Editing a nanobody against a Congzhengia DUF1893 protein

The target is a DUF1893 domain-containing protein from Congzhengia, possibly a single domain of it: MEFHVKQLLQQEGYSCVILSEDGTVFQSKKSGIAPLMDFIIKSQDKAREAADKVVGKSAALLFLKMGARRVYGQVMSEHAKKVFDAHGVNYSYGKLVPYIVNRRGDGMCPMEETVLETDDAETAYCLLCEKLKEMRNKEGTQA

The starting nanobody, numbered sequentially like the target, is: DVQLQASGGGSVQAGGSLRLSCVASQNILNFMLMGWYRQVPGSQRERVALIYKKGTLYAGSVEGRFTISRDNAKNSIYLQMNNLKPEDSAVYYCRAMDDDLYWGQGTQVTVSS

This is the structural model for those sequences.
């Protein structure tokens, strides 16, 4: 019952560590929800435990979609806590904050805004996919 | 190449109803989501309603008045708009998403006082 994903998160600068149901460990240094989206796409949405540096509502709903039973957030938002409480997910955190701020610090993170209107994990995944595709196009980066 | 054809727009008095239709050129079960967005000049397109395998989502401003539905046999989605208000006036666009994002051409809805 050891929470090894938390220890792995703290090593070598990872931003996200996910333990799959089959025992495989997924690790990423990508920012935001990118590690979670990568896992969902590559690993068919099945996780056991996870640890992430920043767990907002968007991450919480994605962890629900993965089936994660236990989640550690180095920083966790009140919105994420409410999601986990409502769905019976075991969680812990280093620090609890009201909401996840954007890079400028002057408002809410765009991913958080995207999912504020839903508590459904499948809806959240669809909305976040749409948002990420839109952001890619607006930045003028290749599609 | 995905084609989305929206229709059903028009002019109606406040309190009236309209039904929008969007026909896709392929099996709509292959999309992760479909939906309706709307835009007034000078503003960004805003989400109105979405439909996906396990549910629907509505903007708060239209909840209880608008209903999105789909007919898989006709490769179509619909937006039933009841109790229309002047602020619902906009160009309405059908959208679909799989690995890519698609827009249909708009259909104008005008609601007069």
């Amino acid at each position: 019952m050891e929470f090894h994903v938390k220890q792995l998160l703290q090593q070598e600068g990872y931003s996200c560590v996910i333990l799959s149901e089959d025992g495989t460990v997924f690790q990423s240094k990508k920012s935001g929800i990118a590690p979670l989206m990568d896992f969902i796409i590559k690993s068919q949405d099945k996780a056991r435990e996870a640890a992430d540096k920043v767990v907002g509502k968007s991450a919480a709903l994605l962890f629900l979609k993965m089936g994660a039973r236990r989640v550690y957030g180095q920083v966790m938002s009140e919105h994420a806590k409410k999601v986990f409480d409502a769905h019976g997910v075991n969680y812990s955190y280093g620090k609890l904050v009201p909401y996840i701020v954007n890079r400028r610090g002057d408002g809410m993170c765009p991913m958080e805004e995207t999912v504020l209107e839903t508590d459904d994990a499948e809806t959240a995944y669809c909305l976040l996919c749409e948002k990420l595709k839109e952001m890619r196009n607006k930045e003028g980066t290749q599609a | 190449d995905v084609q989305l054809q929206a229709s059903g727009g028009g002019s109606v008095q406040a309190g009236g109803s309209l039904r929008l239709s969007c026909v896709a050129s392929q099996n709509i079960l292959n999309f992760m989501l479909m939906g309706w967005y709307r835009q007034v000049p000078g503003s960004q397109r805003e989400r109105v309603a979405l439909i996906y395998k396990k549910g629907t989502l509505y903007a708060g401003s239209v909840e209880g008045r608008f209903t999105i539905s789909r007919d898989n046999a006709k490769n179509s989605i619909y937006l039933q708009m009841n109790n229309l208000k002047p602020e619902d006036s906009a160009v309405y666009y059908c959208r679909a998403m799989d690995d890519d994002l698609y827009w249909g051409q708009g259909t104008q809805v005008t609601v007069s006082s």

All structures and binding effects here are computed from modelled interfaces, not measured.

Problem: The binder's L57, in CDR2, rests against target T123 and L127. Does L57W leave predicted binding unchanged?

Solution: No, it drops sharply, so the starting design remains the reference, our best so far. No reliable pose emerges; the bulky ring may not suit its present surroundings.

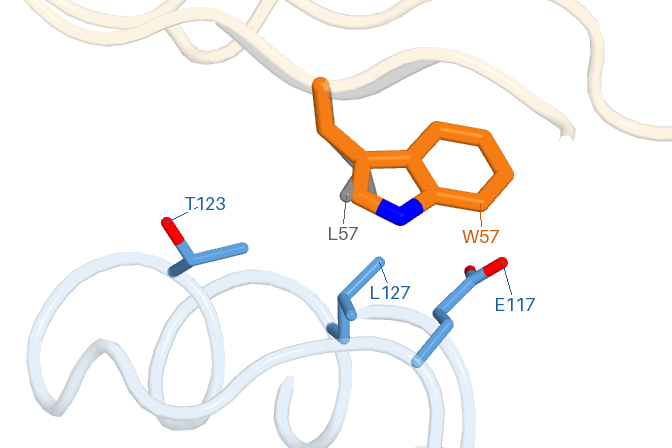
L57W laid onto the reference's pose, with the old side chain gray, the new one orange and target E117, T123 and L127 blue. Only one of the repeated predictions is pictured each time, with dashes for its possible hydrogen bonds; the discussion ignores those that don't recur across predictions.

Problem: The binder's K53, in CDR2, makes no consistent target contact. Does K53R improve on the reference?

Solution: No, predicted binding is on a par, and lysine stays. Arginine finds no lasting partner either, which probably explains the tie.

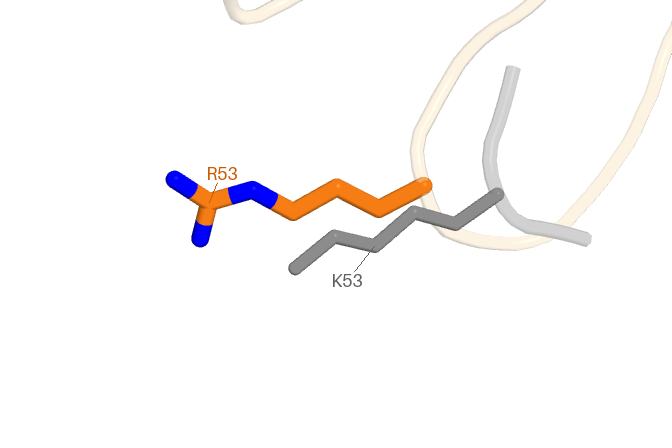
K53R, with no target residue close enough to draw.

Problem: The binder's L33, in CDR1, touches target C126. Which way, if any, does L33G move binding?

Solution: Steeply downward, the prediction says, with no dependable pose. Removing the side chain probably leaves a gap against the target helix.

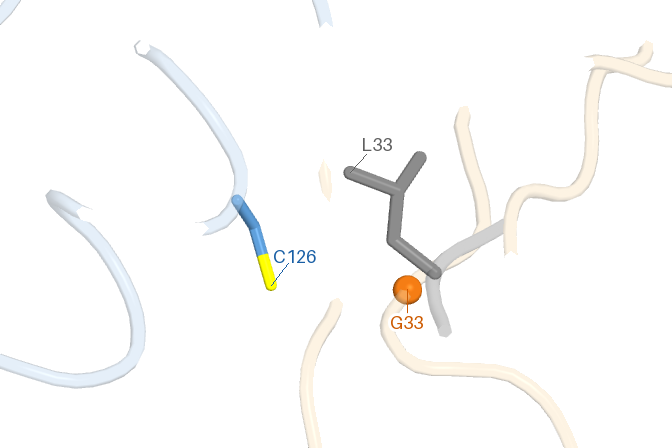
L33G beside target C126.

Problem: The binder's Y52, in CDR2, contacts target E122, T123 and C126 and hydrogen-bonds to T123. Does Y52L leave binding unchanged?

Solution: No, predicted binding rises greatly, and this design becomes the reference. Leucine still meets target T123 and C126. A compact, nonpolar side chain may fit well enough to outweigh the lost hydrogen bond.

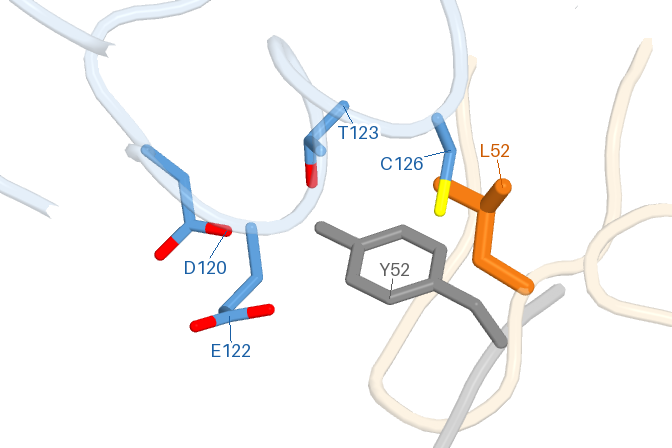
Y52L with target D120, E122, T123 and C126.

Problem: In the new reference, the binder's L57 leans on target L127. Does L57W improve binding here?

Solution: Yes, predicted binding improves, and the edit is kept. Tryptophan lies against target T123 and hydrogen-bonds to the backbone of E117, in a target loop. The same edit fares badly alongside binder Y52, so shrinking that residue may make room for the ring.

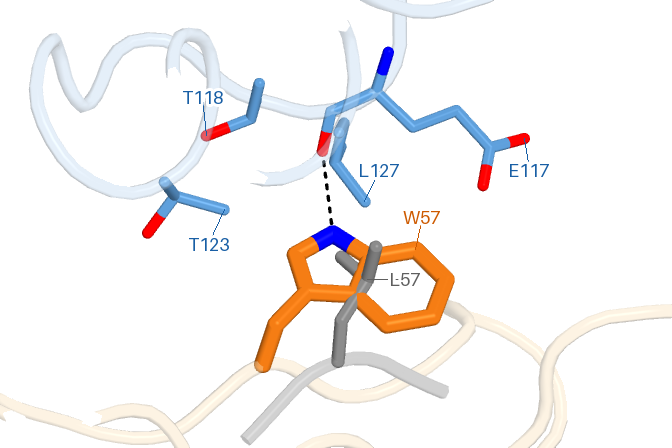
L57W with target E117, T118, T123 and L127.

Problem: The binder's M97, in CDR3, sits against target C129, E130 and K133. In which direction, if any, does M97N shift binding?

Solution: Far downward in the model, which finds no convincing pose. Short, polar asparagine probably cannot replace methionine's long, nonpolar surface.

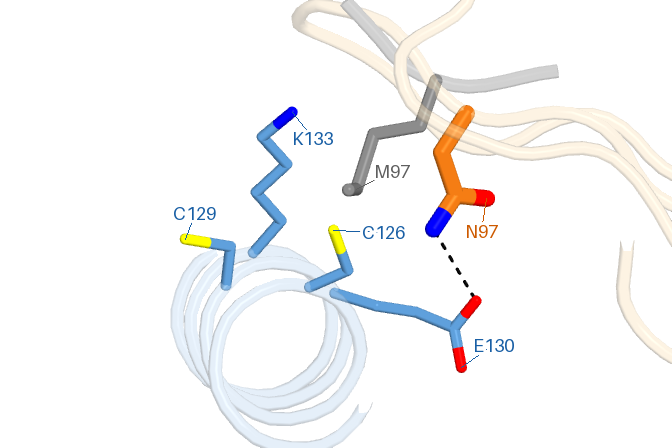
M97N with target C126, C129, E130 and K133.

Problem: The binder's L33 now only grazes target C126 and E130. Does binding stay the same with L33F?

Solution: No, predicted binding goes up, and the edit joins the reference. Phenylalanine settles against both residues, while binder L52 gains contact with target E122. The larger ring likely fills space that leucine leaves open.

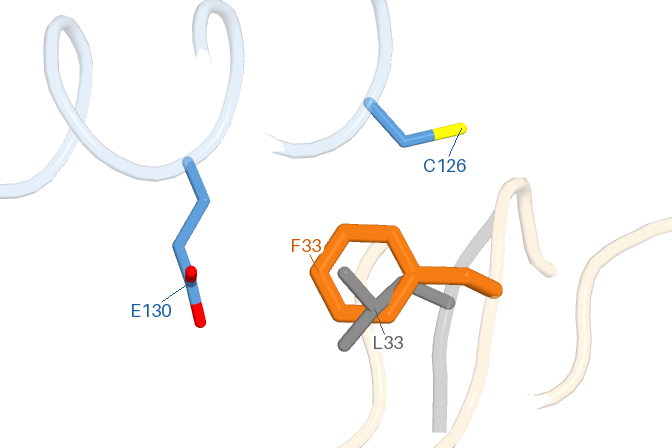
L33F with target C126 and E130.

Problem: The binder's M97 still contacts target C129, E130 and K133. Does M97L bind better than the reference?

Solution: No, predicted binding declines. Leucine keeps target E130 and K133 but loses C129, suggesting that methionine's reach matters as well as its greasiness.

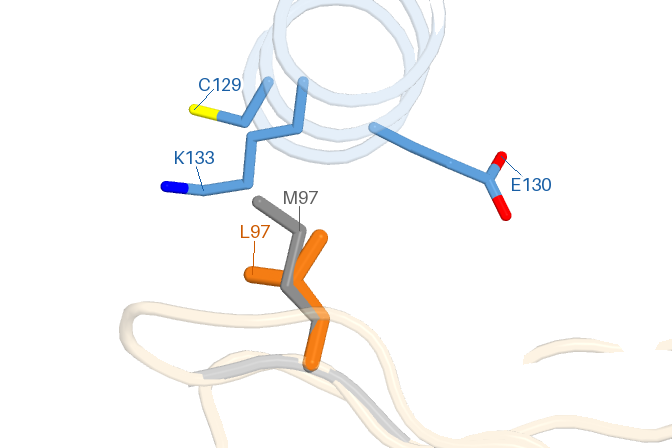
M97L with target C129, E130 and K133.

Problem: The binder's L52 touches target E122, T123 and C126. Does L52R move binding in either direction?

Solution: No clear shift is predicted, so leucine stays. Arginine forms a salt bridge with target D120 and retains E122 and C126, but gives up T123. Gain and loss may cancel.

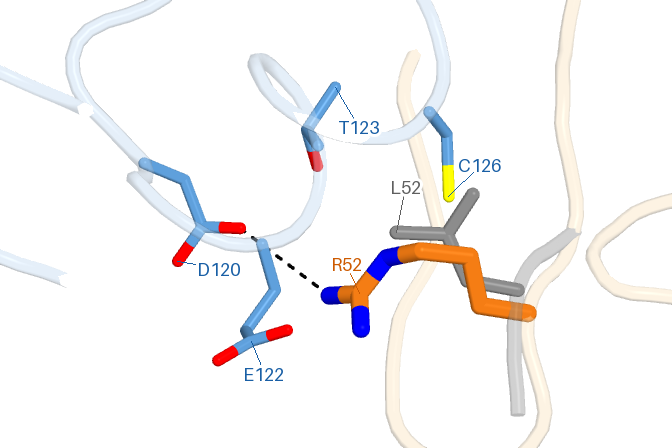
L52R with target D120, E122, T123 and C126.

Problem: The binder's L101, in CDR3, lies against target K133 and E134. Does L101Y leave binding unchanged?

Solution: No, predicted binding falls sharply. Tyrosine keeps those partners and adds target N137, while binder R95 gains packing against target E130. These contacts do not explain the loss.

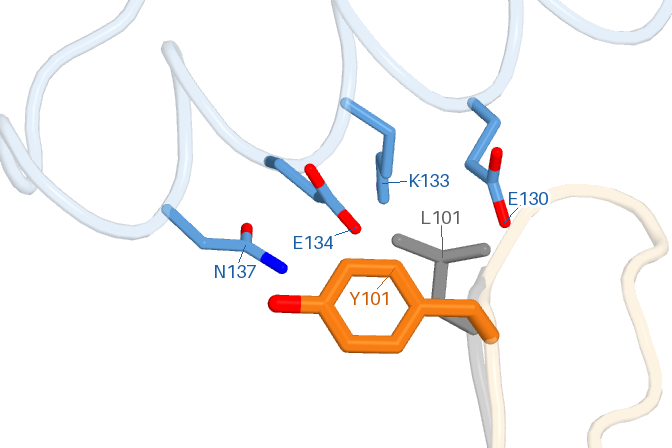
L101Y with target E130, K133, E134 and N137.

Problem: The binder's F33 rests on target C126 and E130. Is binding improved with F33E?

Solution: No, it is predicted to be much weaker, with no trustworthy pose. Glutamate removes the ring and probably brings a repelling negative charge near target E130.

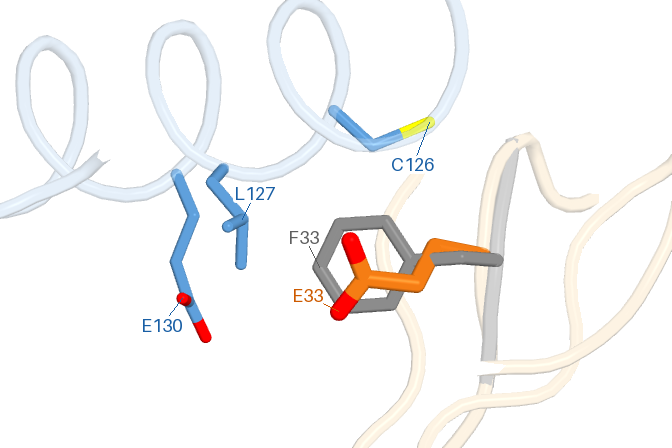
F33E laid onto the reference's pose, with target C126, L127 and E130.

Problem: The binder's W57 contacts target T123 and hydrogen-bonds to the E117 backbone. Which way, if any, does binding go with W57I?

Solution: Strongly downward in the prediction. Isoleucine merely brushes target T118, T123 and L127, and its side chain cannot hydrogen-bond. Binder F33 also loses target C126, and binder L52 loses target E122, suggesting that tryptophan steadies the wider interface.

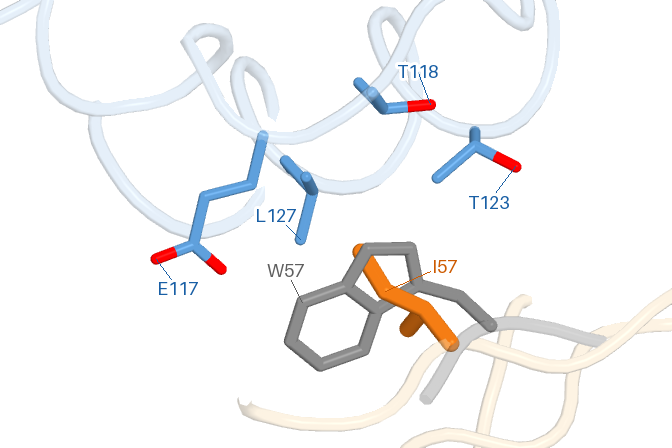
W57I with target E117, T118, T123 and L127.

Problem: The binder's R95, in CDR3, forms salt bridges with target E130 and E134. Is binding unaffected by R95Y?

Solution: No, predicted binding drops steeply. Tyrosine touches and hydrogen-bonds to target E130, but the salt bridges vanish. This acidic patch appears to need a positive partner.

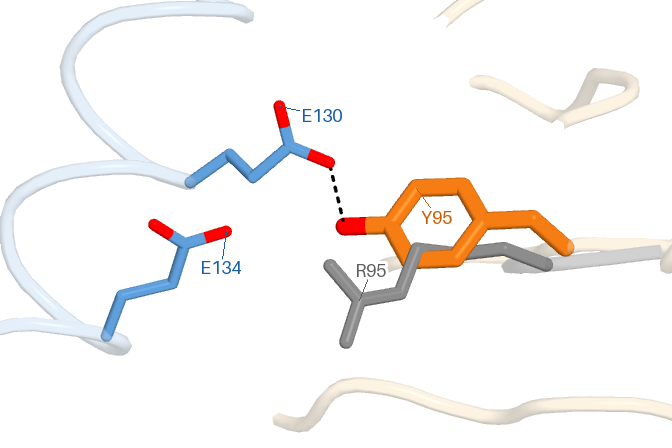
R95Y with target E130 and E134.

Problem: The binder's D100, in CDR3, lies against target K133 and forms a salt bridge with it. Does D100N improve on the reference?

Solution: No, predicted binding is about level, and aspartate stays. Neutral asparagine only skims target K133, so that bridge seems to contribute little, perhaps because water competes for it.

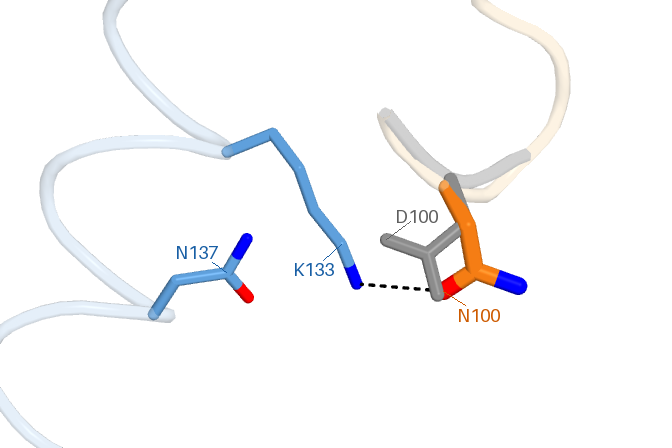
D100N with target K133 and N137.

Problem: The binder's L101 meets target K133 and E134. What direction, if any, does binding take with L101T?

Solution: Sharply downward in the model, and no reliable pose is found. Threonine may be too short and polar to cover the hydrocarbon stems of those charged residues.

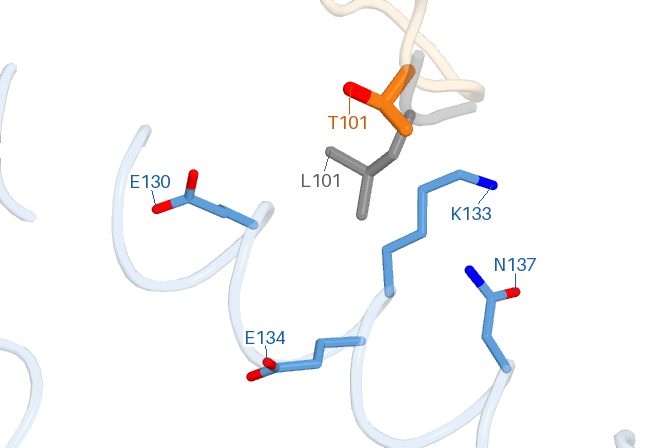
L101T with target E130, K133, E134 and N137.

Problem: The binder's F33 contacts target C126 and E130. Does F33V leave binding as it is?

Solution: No, predicted binding is far weaker. Valine hardly reaches target C126 and misses E130, so being nonpolar is apparently not enough without size.

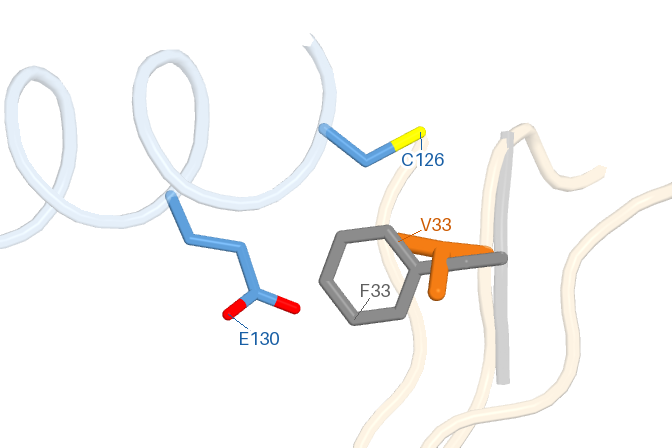
F33V with target C126 and E130.

Problem: The binder's W57 spans target T123 and the E117 backbone. Does W57K bind better than the reference?

Solution: No, predicted binding declines greatly. Lysine keeps target T123 but lacks the backbone hydrogen bond, and binder L52 loses target E122 and T123. A flexible chain probably cannot brace this region as the rigid ring does.

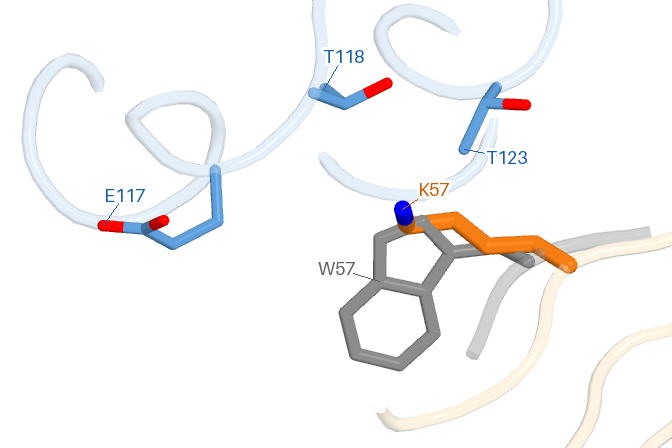
W57K with target E117, T118 and T123.

Problem: The binder's M32, in CDR1, nestles against target Y125, C126 and C129. Which way, if any, does M32F move binding?

Solution: Downward, according to the prediction. Phenylalanine only grazes target C126, and binder L52 loses target E122. The stiff ring likely cannot follow the surface as methionine does.

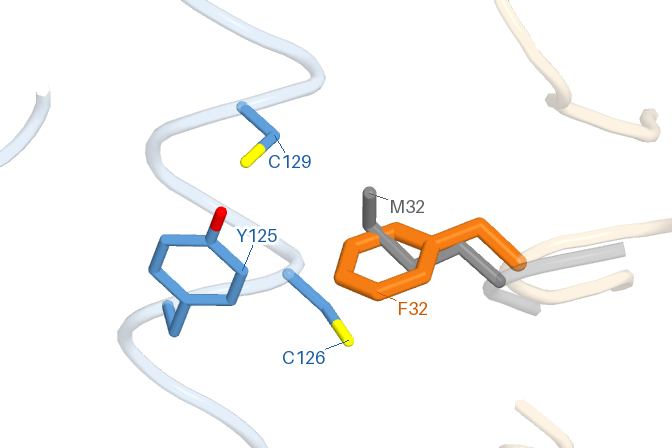
M32F with target Y125, C126 and C129.

The best design overall is L33F+Y52L+L57W, which has a confidently modelled interface and is predicted to bind far better than the start: DVQLQASGGGSVQAGGSLRLSCVASQNILNFMFMGWYRQVPGSQRERVALILKKGTWYAGSVEGRFTISRDNAKNSIYLQMNNLKPEDSAVYYCRAMDDDLYWGQGTQVTVSS

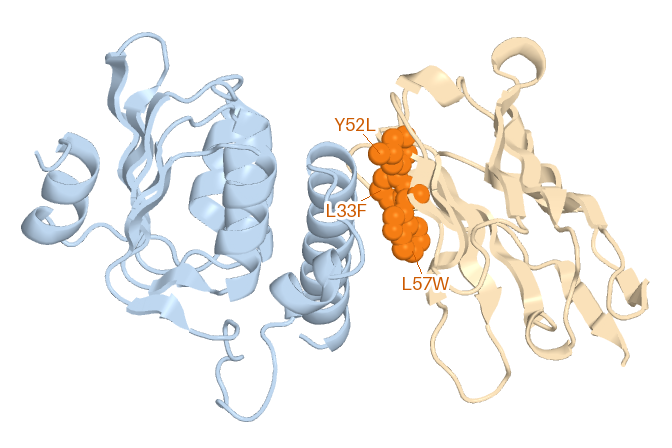
The final complex, with the target pale blue, the binder pale orange and the side chains that differ from the start as orange spheres.

The predictions favor a binder that covers the target's helical face from E122 to E134 with well-fitted nonpolar side chains. Around target C126, that means flexible methionine at binder position 32, phenylalanine at 33 and leucine at 52, where arginine does about as well. With leucine at 52, tryptophan at binder position 57 extends the interface to the backbone of target E117.

Further along the helix, they favor methionine at binder position 97, leucine at 101 and a positive arginine at 95 facing target E130 and E134. The binder's Y37 and R47 also engage target E130, and its R47 and L50 touch target L127, though no edit tests them. Binder positions 53 and 100 tolerate the conservative swaps tried.

In the binder, the predictions argue against small or acidic residues at 33, tyrosine at 52 (especially alongside W57), and trading W57 for isoleucine or lysine. They also disfavor phenylalanine at 32, tyrosine at 95, shorter side chains at 97, and either tyrosine or threonine at 101.